Target, the YopX protein domain-containing protein from the Parcubacteria group: MSSMIYEDQEKNRTFILVWDGINFTGKPIDLLVEANGQRNLVGKINSKEELEQGREFDYQGQKIFVQHKKVFLFIKELFLSVDGTKISGRSL

Starting nanobody (residues numbered sequentially, not by an antibody scheme): QVQLVESGGGSVQAGGSLRLSCAASGSLSDSTAVGWYRQAPGKQRELVAAIVGGSITDYADFVKGRFTISRDNAKNTVYLQMNSLKPEDTAVYYCKAVIYDRRTGIIKDDYWGQGTQVTVSS

This is the structural model for those sequences.
Amino acid sequence: MSSMIYEDQEKNRTFILVWDGINFTGKPIDLLVEANGQRNLVGKINSKEELEQGREFDYQGQKIFVQHKKVFLFIKELFLSVDGTKISGRSL
Amino acid sequence: QVQLVESGGGSVQAGGSLRLSCAASGSLSDSTAVGWYRQAPGKQRELVAAIVGGSITDYADFVKGRFTISRDNAKNTVYLQMNSLKPEDTAVYYCKAVIYDRRTGIIKDDYWGQGTQVTVSS
Repeated sequence: MSSMIYEDQEKNRTFILVWDGINFTGKPIDLLVEANGQRNLVGKINSKEELEQGREFDYQGQKIFVQHKKVFLFIKELFLSVDGTKISGRSL
Repeated sequence: QVQLVESGGGSVQAGGSLRLSCAASGSLSDSTAVGWYRQAPGKQRELVAAIVGGSITDYADFVKGRFTISRDNAKNTVYLQMNSLKPEDTAVYYCKAVIYDRRTGIIKDDYWGQGTQVTVSS
């Protein structure tokens, strides 16, 4: 299992994208959120193609957008935003 | 933490050449990729050229054959040689360094320079 962590310091919570396998070929591909010691599912992403196209979730009245997008060459970003504001990720 | 400083911008006549430099404050590793971007007034920032390691390169279609990206690891510097410049190449040029996971290609960190102006007169 691999993960990318996005710390939303303004709202004191952490988004977590979790996947299995190289290049998102394994399952699950899940977006989670952790706050106050509890971890909740924001949404599931059905395939790497869906993640590459981008997925938007409604969570507590907010728009959470996630996309695995090309930057240049083989370099890619696991982008996440909340209501249009990017939250920088880091891998564990 | 990496700081990037672009230099080598300026004004030239159409058909001229410029060499841009992107100097990094720390060592550029095998897991560091560098891209040159440009932004003209009223336009979106766009990729010009990128390099990974010493020799893996990519170029935008609009600059292929005129620009060459290269990397000198001993000097922690990436260069953009720009030949046969056109007025359409007028823009602020930025370098971006990314540190990525070698297994997946996913960006861990990125850093931007402050930009250098290139102006090409007709």

All structures and changes in binding described here were computed, and none was measured in the laboratory.

## Variant 1: p.Tyr100Gln

The CDR3 mutation p.Tyr100Gln was disfavored by the calculation, so the starting nanobody remained the current lead. Its Tyr100 lay against the target's Phe74 and Ile75, whereas the glutamine variant could not be placed reliably on the target. A flexible, polar amide was probably a poor substitute for an aromatic ring on this hydrophobic surface.

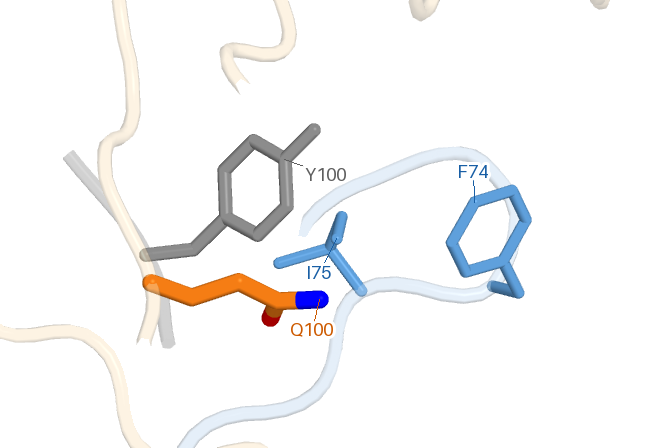
The site of p.Tyr100Gln with target Phe74 and Ile75, showing the old side chain in gray, the new one in orange and target residues in blue. In every panel, a dashed line is a polar contact in that particular model; the text follows the consensus of the predictions, so the two can differ.

## Variant 2: p.Ile107Trp

With p.Ile107Trp, also in CDR3, predicted binding was reduced. The binder's Ile107 touched target Val71, Ile75 and Lys76, and its backbone was hydrogen-bonded to that of Lys76. Tryptophan yielded no dependable model of the complex. With the main chains so close together, there may have been too little room for an indole ring.

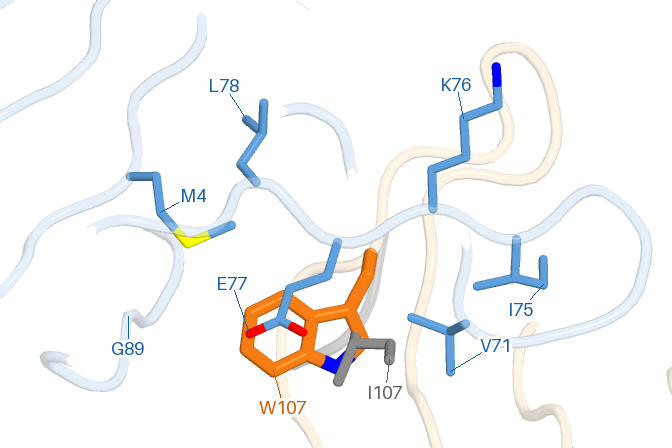
The mutation p.Ile107Trp among target Met4, Val71, Ile75, Lys76, Glu77, Leu78 and Gly89.

## Variant 3: p.Gly105Asp

The mutation p.Gly105Asp left predicted binding essentially unchanged and was not kept. Like glycine, the aspartate in CDR3 formed a main-chain hydrogen bond with target Lys76. It also touched target Phe74, but the binder's Ile107 lost its packing against Lys76, and the gain and loss may have offset each other.

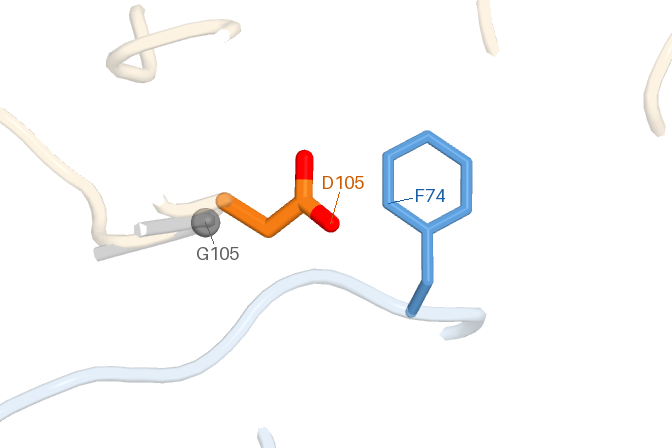
A close view of p.Gly105Asp beside target Phe74.

## Variant 4: p.Asp58Tyr

The CDR2 variant p.Asp58Tyr was predicted to bind worse than the current lead. The binder's Asp58 had rested against target Leu73, and with tyrosine the binding mode became uncertain. Although an aromatic ring can pair well with leucine, its bulk or the loss of the negative charge may have been unsuitable here.

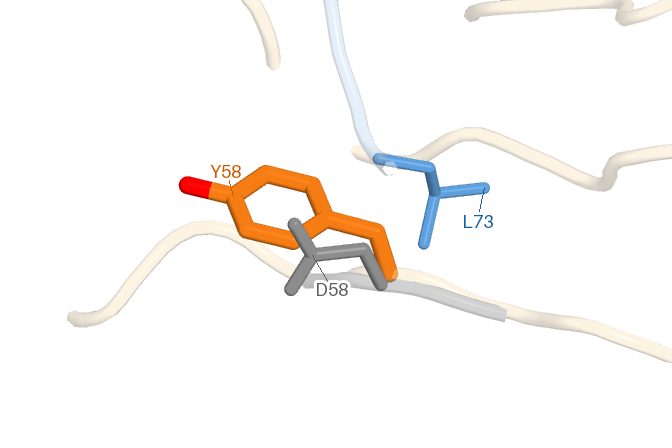
The p.Asp58Tyr variant laid onto the current lead's pose, with target Leu73.

## Variant 5: p.Gly35His

In CDR1, p.Gly35His was expected to reduce affinity. Gly35 only grazed target Phe72, a ring already surrounded by the binder's Ala33, Tyr37, Leu47, Ala50 and Val98. No reliable complex emerged with histidine, possibly because the new side chain took up space that the ring needed.

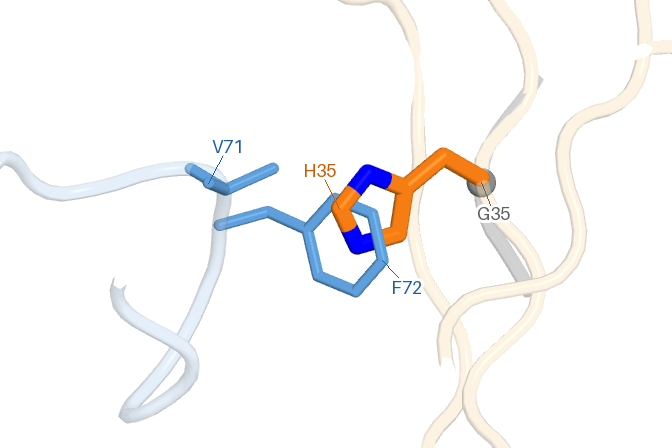
The p.Gly35His variant superimposed on the current lead's pose, near target Val71 and Phe72.

## Variant 6: p.Tyr100Phe/p.Asp110Asn

The calculation disfavored the CDR3 pair p.Tyr100Phe/p.Asp110Asn. Phenylalanine preserved the ring that had met target Phe74 and Ile75, and asparagine removed a negative charge close to target Glu77. Both were chemically mild changes, yet the variant's position on the target was uncertain. The old contacts did not explain the result, and neither mutation could be blamed alone.

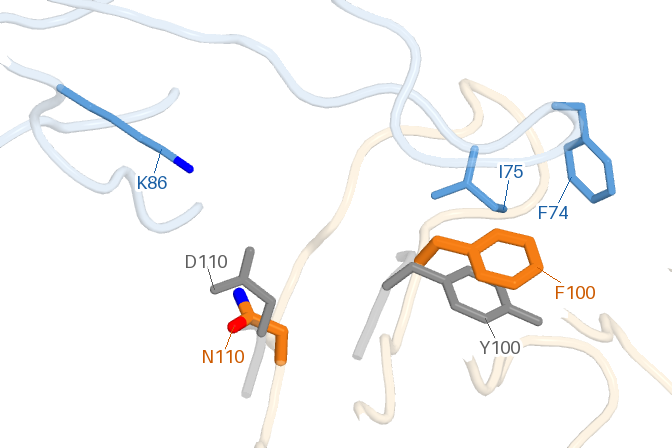
The pair p.Tyr100Phe/p.Asp110Asn with target Phe74, Ile75 and Lys86.

## Variant 7: p.Lys96Phe/p.Arg103Gly/p.Ile106Val

Predicted binding was reduced by p.Lys96Phe/p.Arg103Gly/p.Ile106Val, all in CDR3. The binder's Lys96 and Arg103 had only brushed target Val71 and Ile22, respectively, while its Ile106 sat against target Phe24 and Leu78. The new contacts could not be modelled reliably. Lost positive charge, a more flexible loop or a smaller hydrophobic side chain could each have contributed.

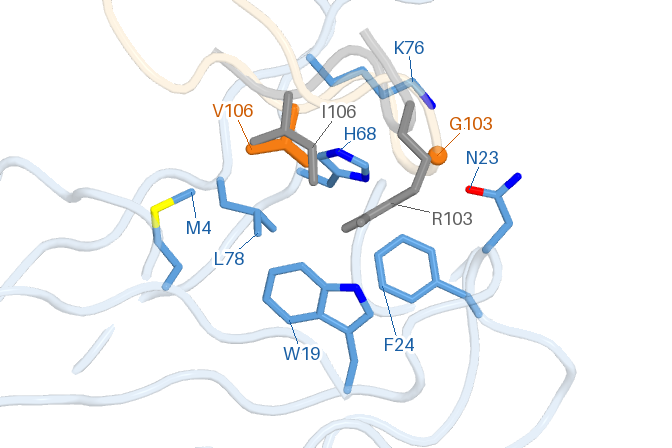
The mutations p.Arg103Gly/p.Ile106Val with target Met4, Trp19, Asn23, Phe24, His68, Lys76 and Leu78.

## Variant 8: p.Thr57Leu

A nanobody carrying p.Thr57Leu was predicted to bind worse, leaving the starting sequence as the current lead. Thr57 in CDR2 made only marginal contact with target Leu73, and the leucine variant had no well-defined placement. So slight a contact offered no clear explanation.

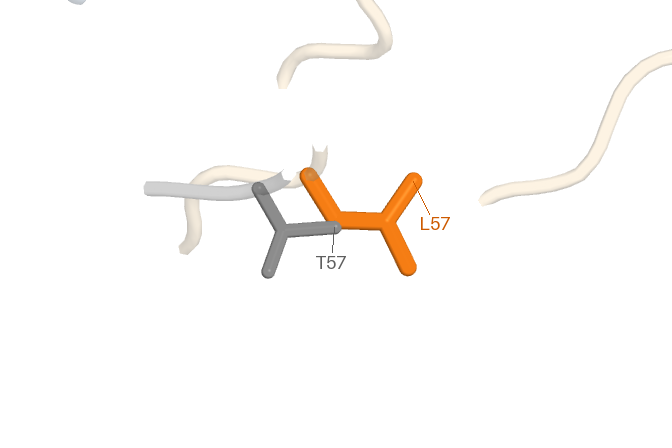
The site of p.Thr57Leu, with no target residue near enough to be drawn.

## Variant 9: p.Ile106Leu/p.Lys108Leu

The CDR3 pair p.Ile106Leu/p.Lys108Leu was favored by the calculation, and this variant became the current lead. Where the binder's Ile106 had met target Phe24 and Leu78, Leu106 lay against Trp19, Glu77 and Leu78. Its Lys108 had scarcely reached target Gly89 and Ser91, but Leu108 packed against Ser91 and formed a backbone hydrogen bond with it.

Elsewhere, binder Arg103 settled against target Ile22, and binder Lys96 came near the similarly charged target Lys86. A closer fit of the loop plausibly outweighed that repulsion, although the two mutations were not tested separately.

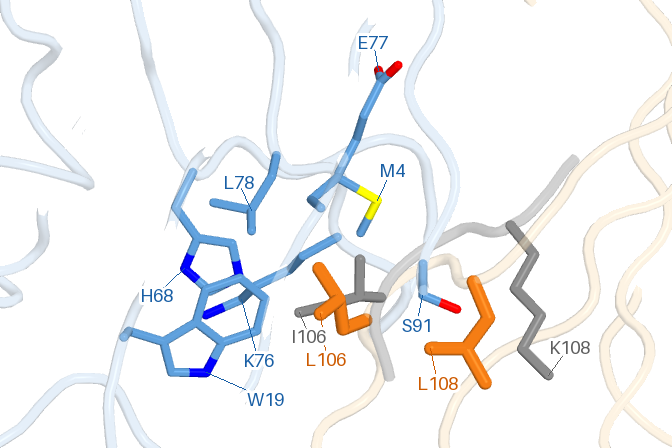
The pair p.Ile106Leu/p.Lys108Leu with target Met4, Trp19, His68, Lys76, Glu77, Leu78 and Ser91.

## Variant 10: p.Ala33Tyr/p.Arg103Met/p.Thr104Leu

The combination p.Ala33Tyr/p.Arg103Met/p.Thr104Leu was expected to reduce affinity greatly and was dropped. In the current lead, Ala33 of CDR1 touched target Phe72 and Ile75, while Arg103 and Thr104 of CDR3 touched target Ile22. The variant gave no trustworthy pose. Crowding by the much larger tyrosine was one possible cause, but the CDR3 mutations could not be excluded.

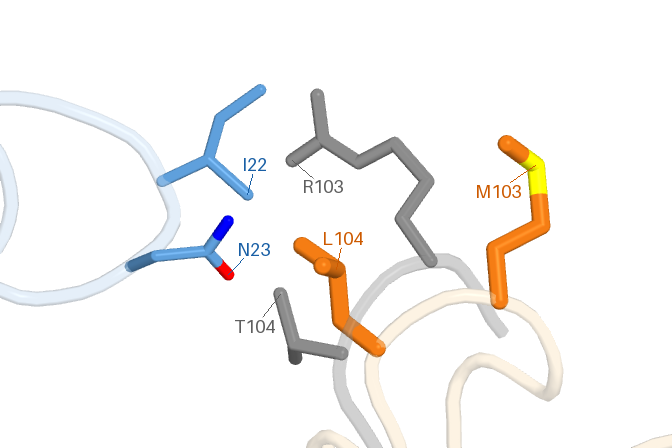
The mutations p.Arg103Met/p.Thr104Leu near target Ile22 and Asn23, with the variant laid onto the current lead's pose.

## Variant 11: p.Ile56Trp

With p.Ile56Trp in CDR2, predicted binding was improved, and the mutation was carried forward. The isoleucine had packed against target Leu73, whereas tryptophan only skimmed Leu73 and Phe74, so its own contacts did not account for the gain. The binder's Val52 newly met target Phe72, suggesting an indirect effect on how CDR2 was seated.

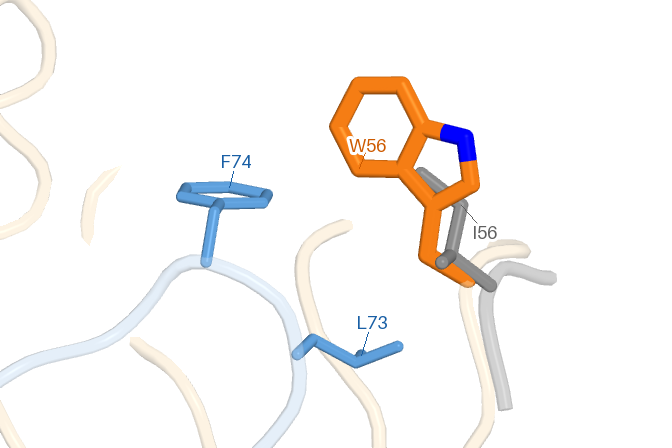
A close view of p.Ile56Trp with target Leu73 and Phe74.

## Variant 12: p.Asp58Glu

The p.Asp58Glu variant was predicted to bind about as well as the current lead, which stayed in place. The longer glutamate retained the contact with target Leu73, hydrogen-bonded to its backbone and reached target Phe72. These additions may have only repaid the cost of ordering a flexible, well-hydrated side chain.

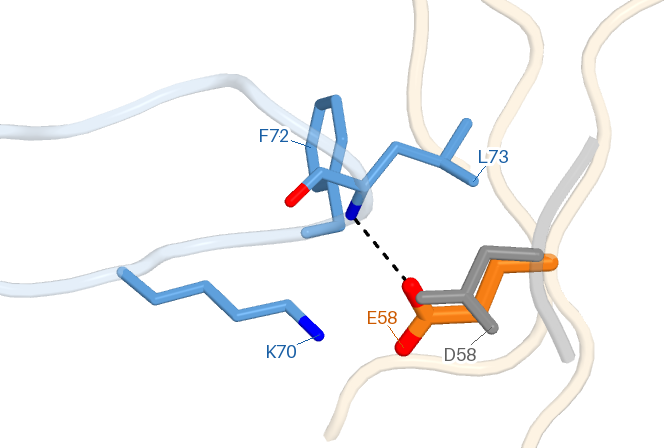
The mutation p.Asp58Glu beside target Lys70, Phe72 and Leu73.

## Variant 13: p.Ile107Ala

The mutation p.Ile107Ala was expected to enhance affinity greatly and joined the current lead. Isoleucine had contacted target Val71, Ile75, Lys76 and Glu77, while alanine kept only the backbone hydrogen bond to Lys76 and the packing against Glu77. The binder's Leu106 also lost touch with target Met4, but its Tyr37 and Val98 regained contact with target Phe72.

Together with the result for tryptophan at position 107, this suggested that bulk here hindered the fit of the surrounding interface. Trimming a side chain can help even when it gives up contacts of its own.

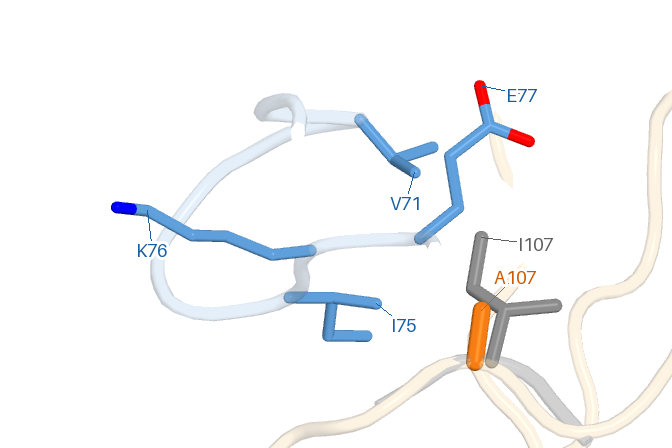
The site of p.Ile107Ala with target Val71, Ile75, Lys76 and Glu77.

## Variant 14: p.Ala50Phe/p.Asp110Tyr

The calculation strongly disfavored p.Ala50Phe/p.Asp110Tyr. The binder's Phe50 touched target Phe72, as alanine had, and its Tyr110 replaced a charge repulsion with a hydrogen bond to target Glu77. However, binder Ala33 and Tyr37 lost contact with target Phe72, and binder Val52 with target Leu73, while binder Asp58 and Trp56 picked up those respective contacts. The added ring at position 50 may have disturbed the pocket around Phe72, though its effect was not isolated.

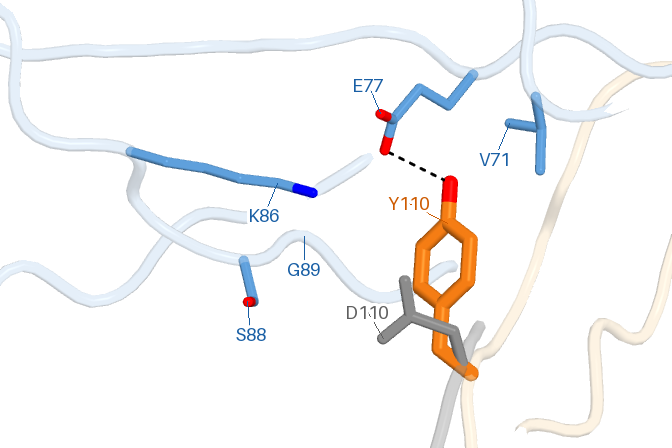
The mutation p.Asp110Tyr with target Val71, Glu77, Lys86, Ser88 and Gly89.

## Variant 15: p.Tyr100Val

Predicted binding was sharply reduced by p.Tyr100Val. Tyrosine had spanned target Phe74 and Ile75, but valine reached only Ile75. Hydrophobic character alone therefore seemed insufficient at this position, which probably also needed the length and flat face of a ring.

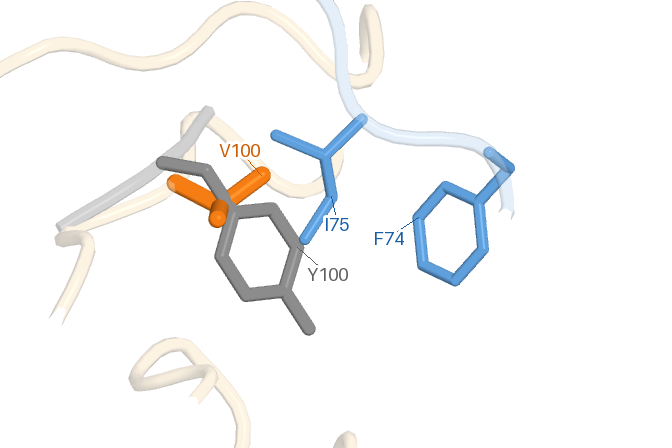
A close view of p.Tyr100Val beside target Phe74 and Ile75.

## Variant 16: p.Tyr100Asp

The p.Tyr100Asp variant was predicted to bind far worse, and the current lead kept its tyrosine. With aspartate in place of the ring that covered target Phe74 and Ile75, no credible binding geometry was found. A short carboxylate offers little nonpolar surface and is costly to remove from water, which likely made it a poor partner for this patch.

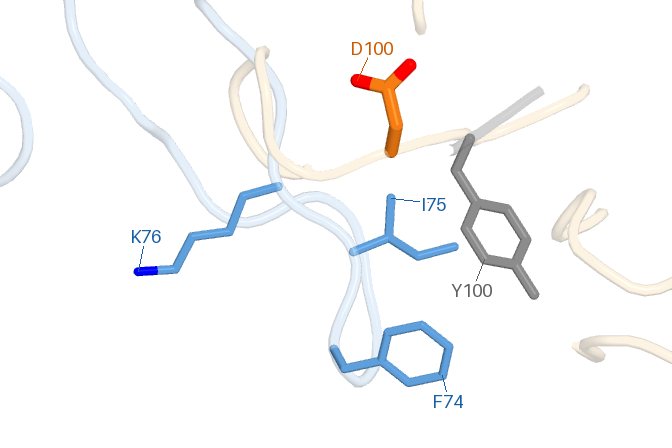
The p.Tyr100Asp variant overlaid on the current lead's pose, with target Phe74, Ile75 and Lys76.

## Variant 17: p.Thr104Ser

After p.Thr104Ser in CDR3, predicted binding was about the same, and the mutation was not retained. Threonine and serine both made only glancing contact with target Ile22 and Asn23, so the methyl group apparently mattered little. The binder's Trp56 lost a contact with target Phe74 at no evident cost.

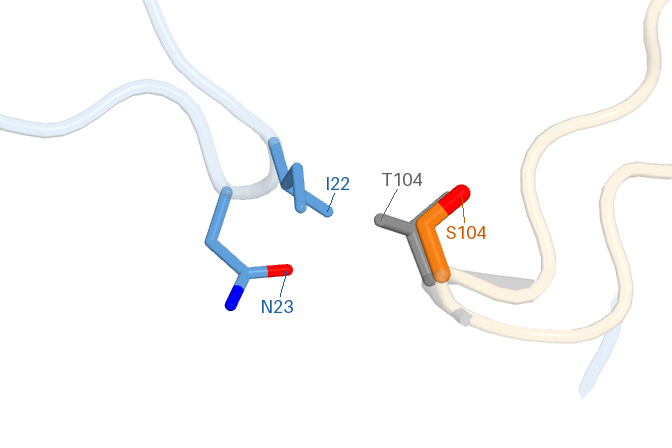
The site of p.Thr104Ser with target Ile22 and Asn23.

## Variant 18: p.Val52Ala/p.Asp58Glu/p.Asp110Glu

The variant p.Val52Ala/p.Asp58Glu/p.Asp110Glu was predicted to bind better and became the current lead. The binder's Val52 had touched the target from Phe72 through Ile75. Ala52 met only Phe74, while binder Ala50 gained contact with target Leu73. Binder Glu58 kept the packing against Leu73, hydrogen-bonded to its backbone and formed a salt bridge with target Lys70.

In CDR3, Glu110 remained near the like charge of target Glu77, but added a salt bridge to target Lys86 and both packing and a hydrogen bond with target Ser88. The longer acidic side chains plausibly reached partners that aspartate could not. Since p.Asp58Glu alone had been neutral in an earlier lead, the gain could not be assigned to any one mutation.

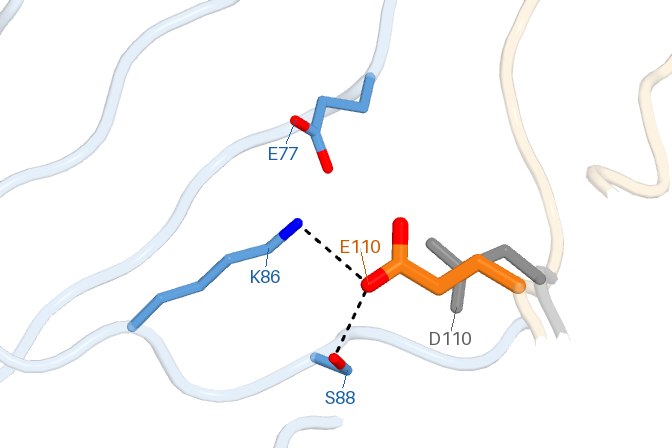
The mutation p.Asp110Glu with target Glu77, Lys86 and Ser88.

## The resulting nanobody

The best design carried p.Val52Ala/p.Ile56Trp/p.Asp58Glu/p.Ile106Leu/p.Ile107Ala/p.Lys108Leu/p.Asp110Glu. It was predicted to bind far better than the starting nanobody, and its interface was modelled with confidence.

Final sequence: QVQLVESGGGSVQAGGSLRLSCAASGSLSDSTAVGWYRQAPGKQRELVAAIAGGSWTEYADFVKGRFTISRDNAKNTVYLQMNSLKPEDTAVYYCKAVIYDRRTGLALDEYWGQGTQVTVSS

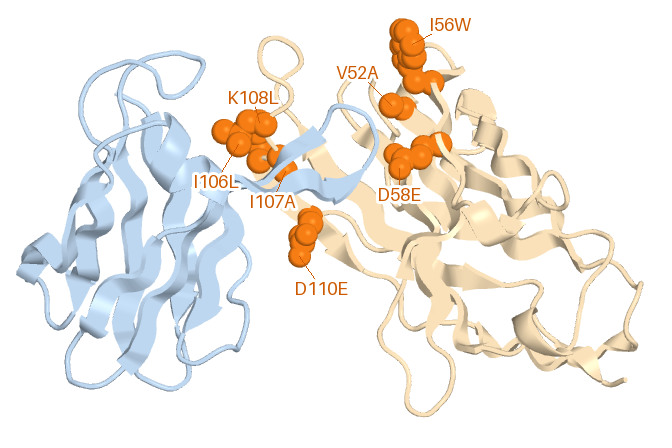
The whole final complex, with the target in pale blue, the binder in pale orange and side chains that differ from the start as orange spheres.

## What the predictions favored

The predictions favored a binder that cradled the target's hydrophobic stretch from Phe72 to Ile75. Binder Ala33, Tyr37, Leu47, Ala50 and Val98 surrounded Phe72, and binder Tyr100 covered Phe74 and Ile75. Tryptophan was preferred to isoleucine at binder position 56, perhaps indirectly.

Along CDR3, the preferred arrangement used backbone hydrogen bonds from Gly105 and Ala107 to target Lys76, and from Leu108 to target Ser91. A small side chain suited position 107, while leucine at 106 lay against target Trp19, Glu77 and Leu78. Glutamates at binder positions 58 and 110, favored in combination with Ala52, paired with target Lys70 and Lys86.

The calculations argued against replacing the binder's Tyr100 with a nonaromatic residue, and against bulky rings at its positions 35, 58 and 107. Rings at 33 and 50 were also suspect, though tested only alongside other mutations. Overall, the predictions favored leaving room for target Phe72 and for a close approach of the CDR3 backbone.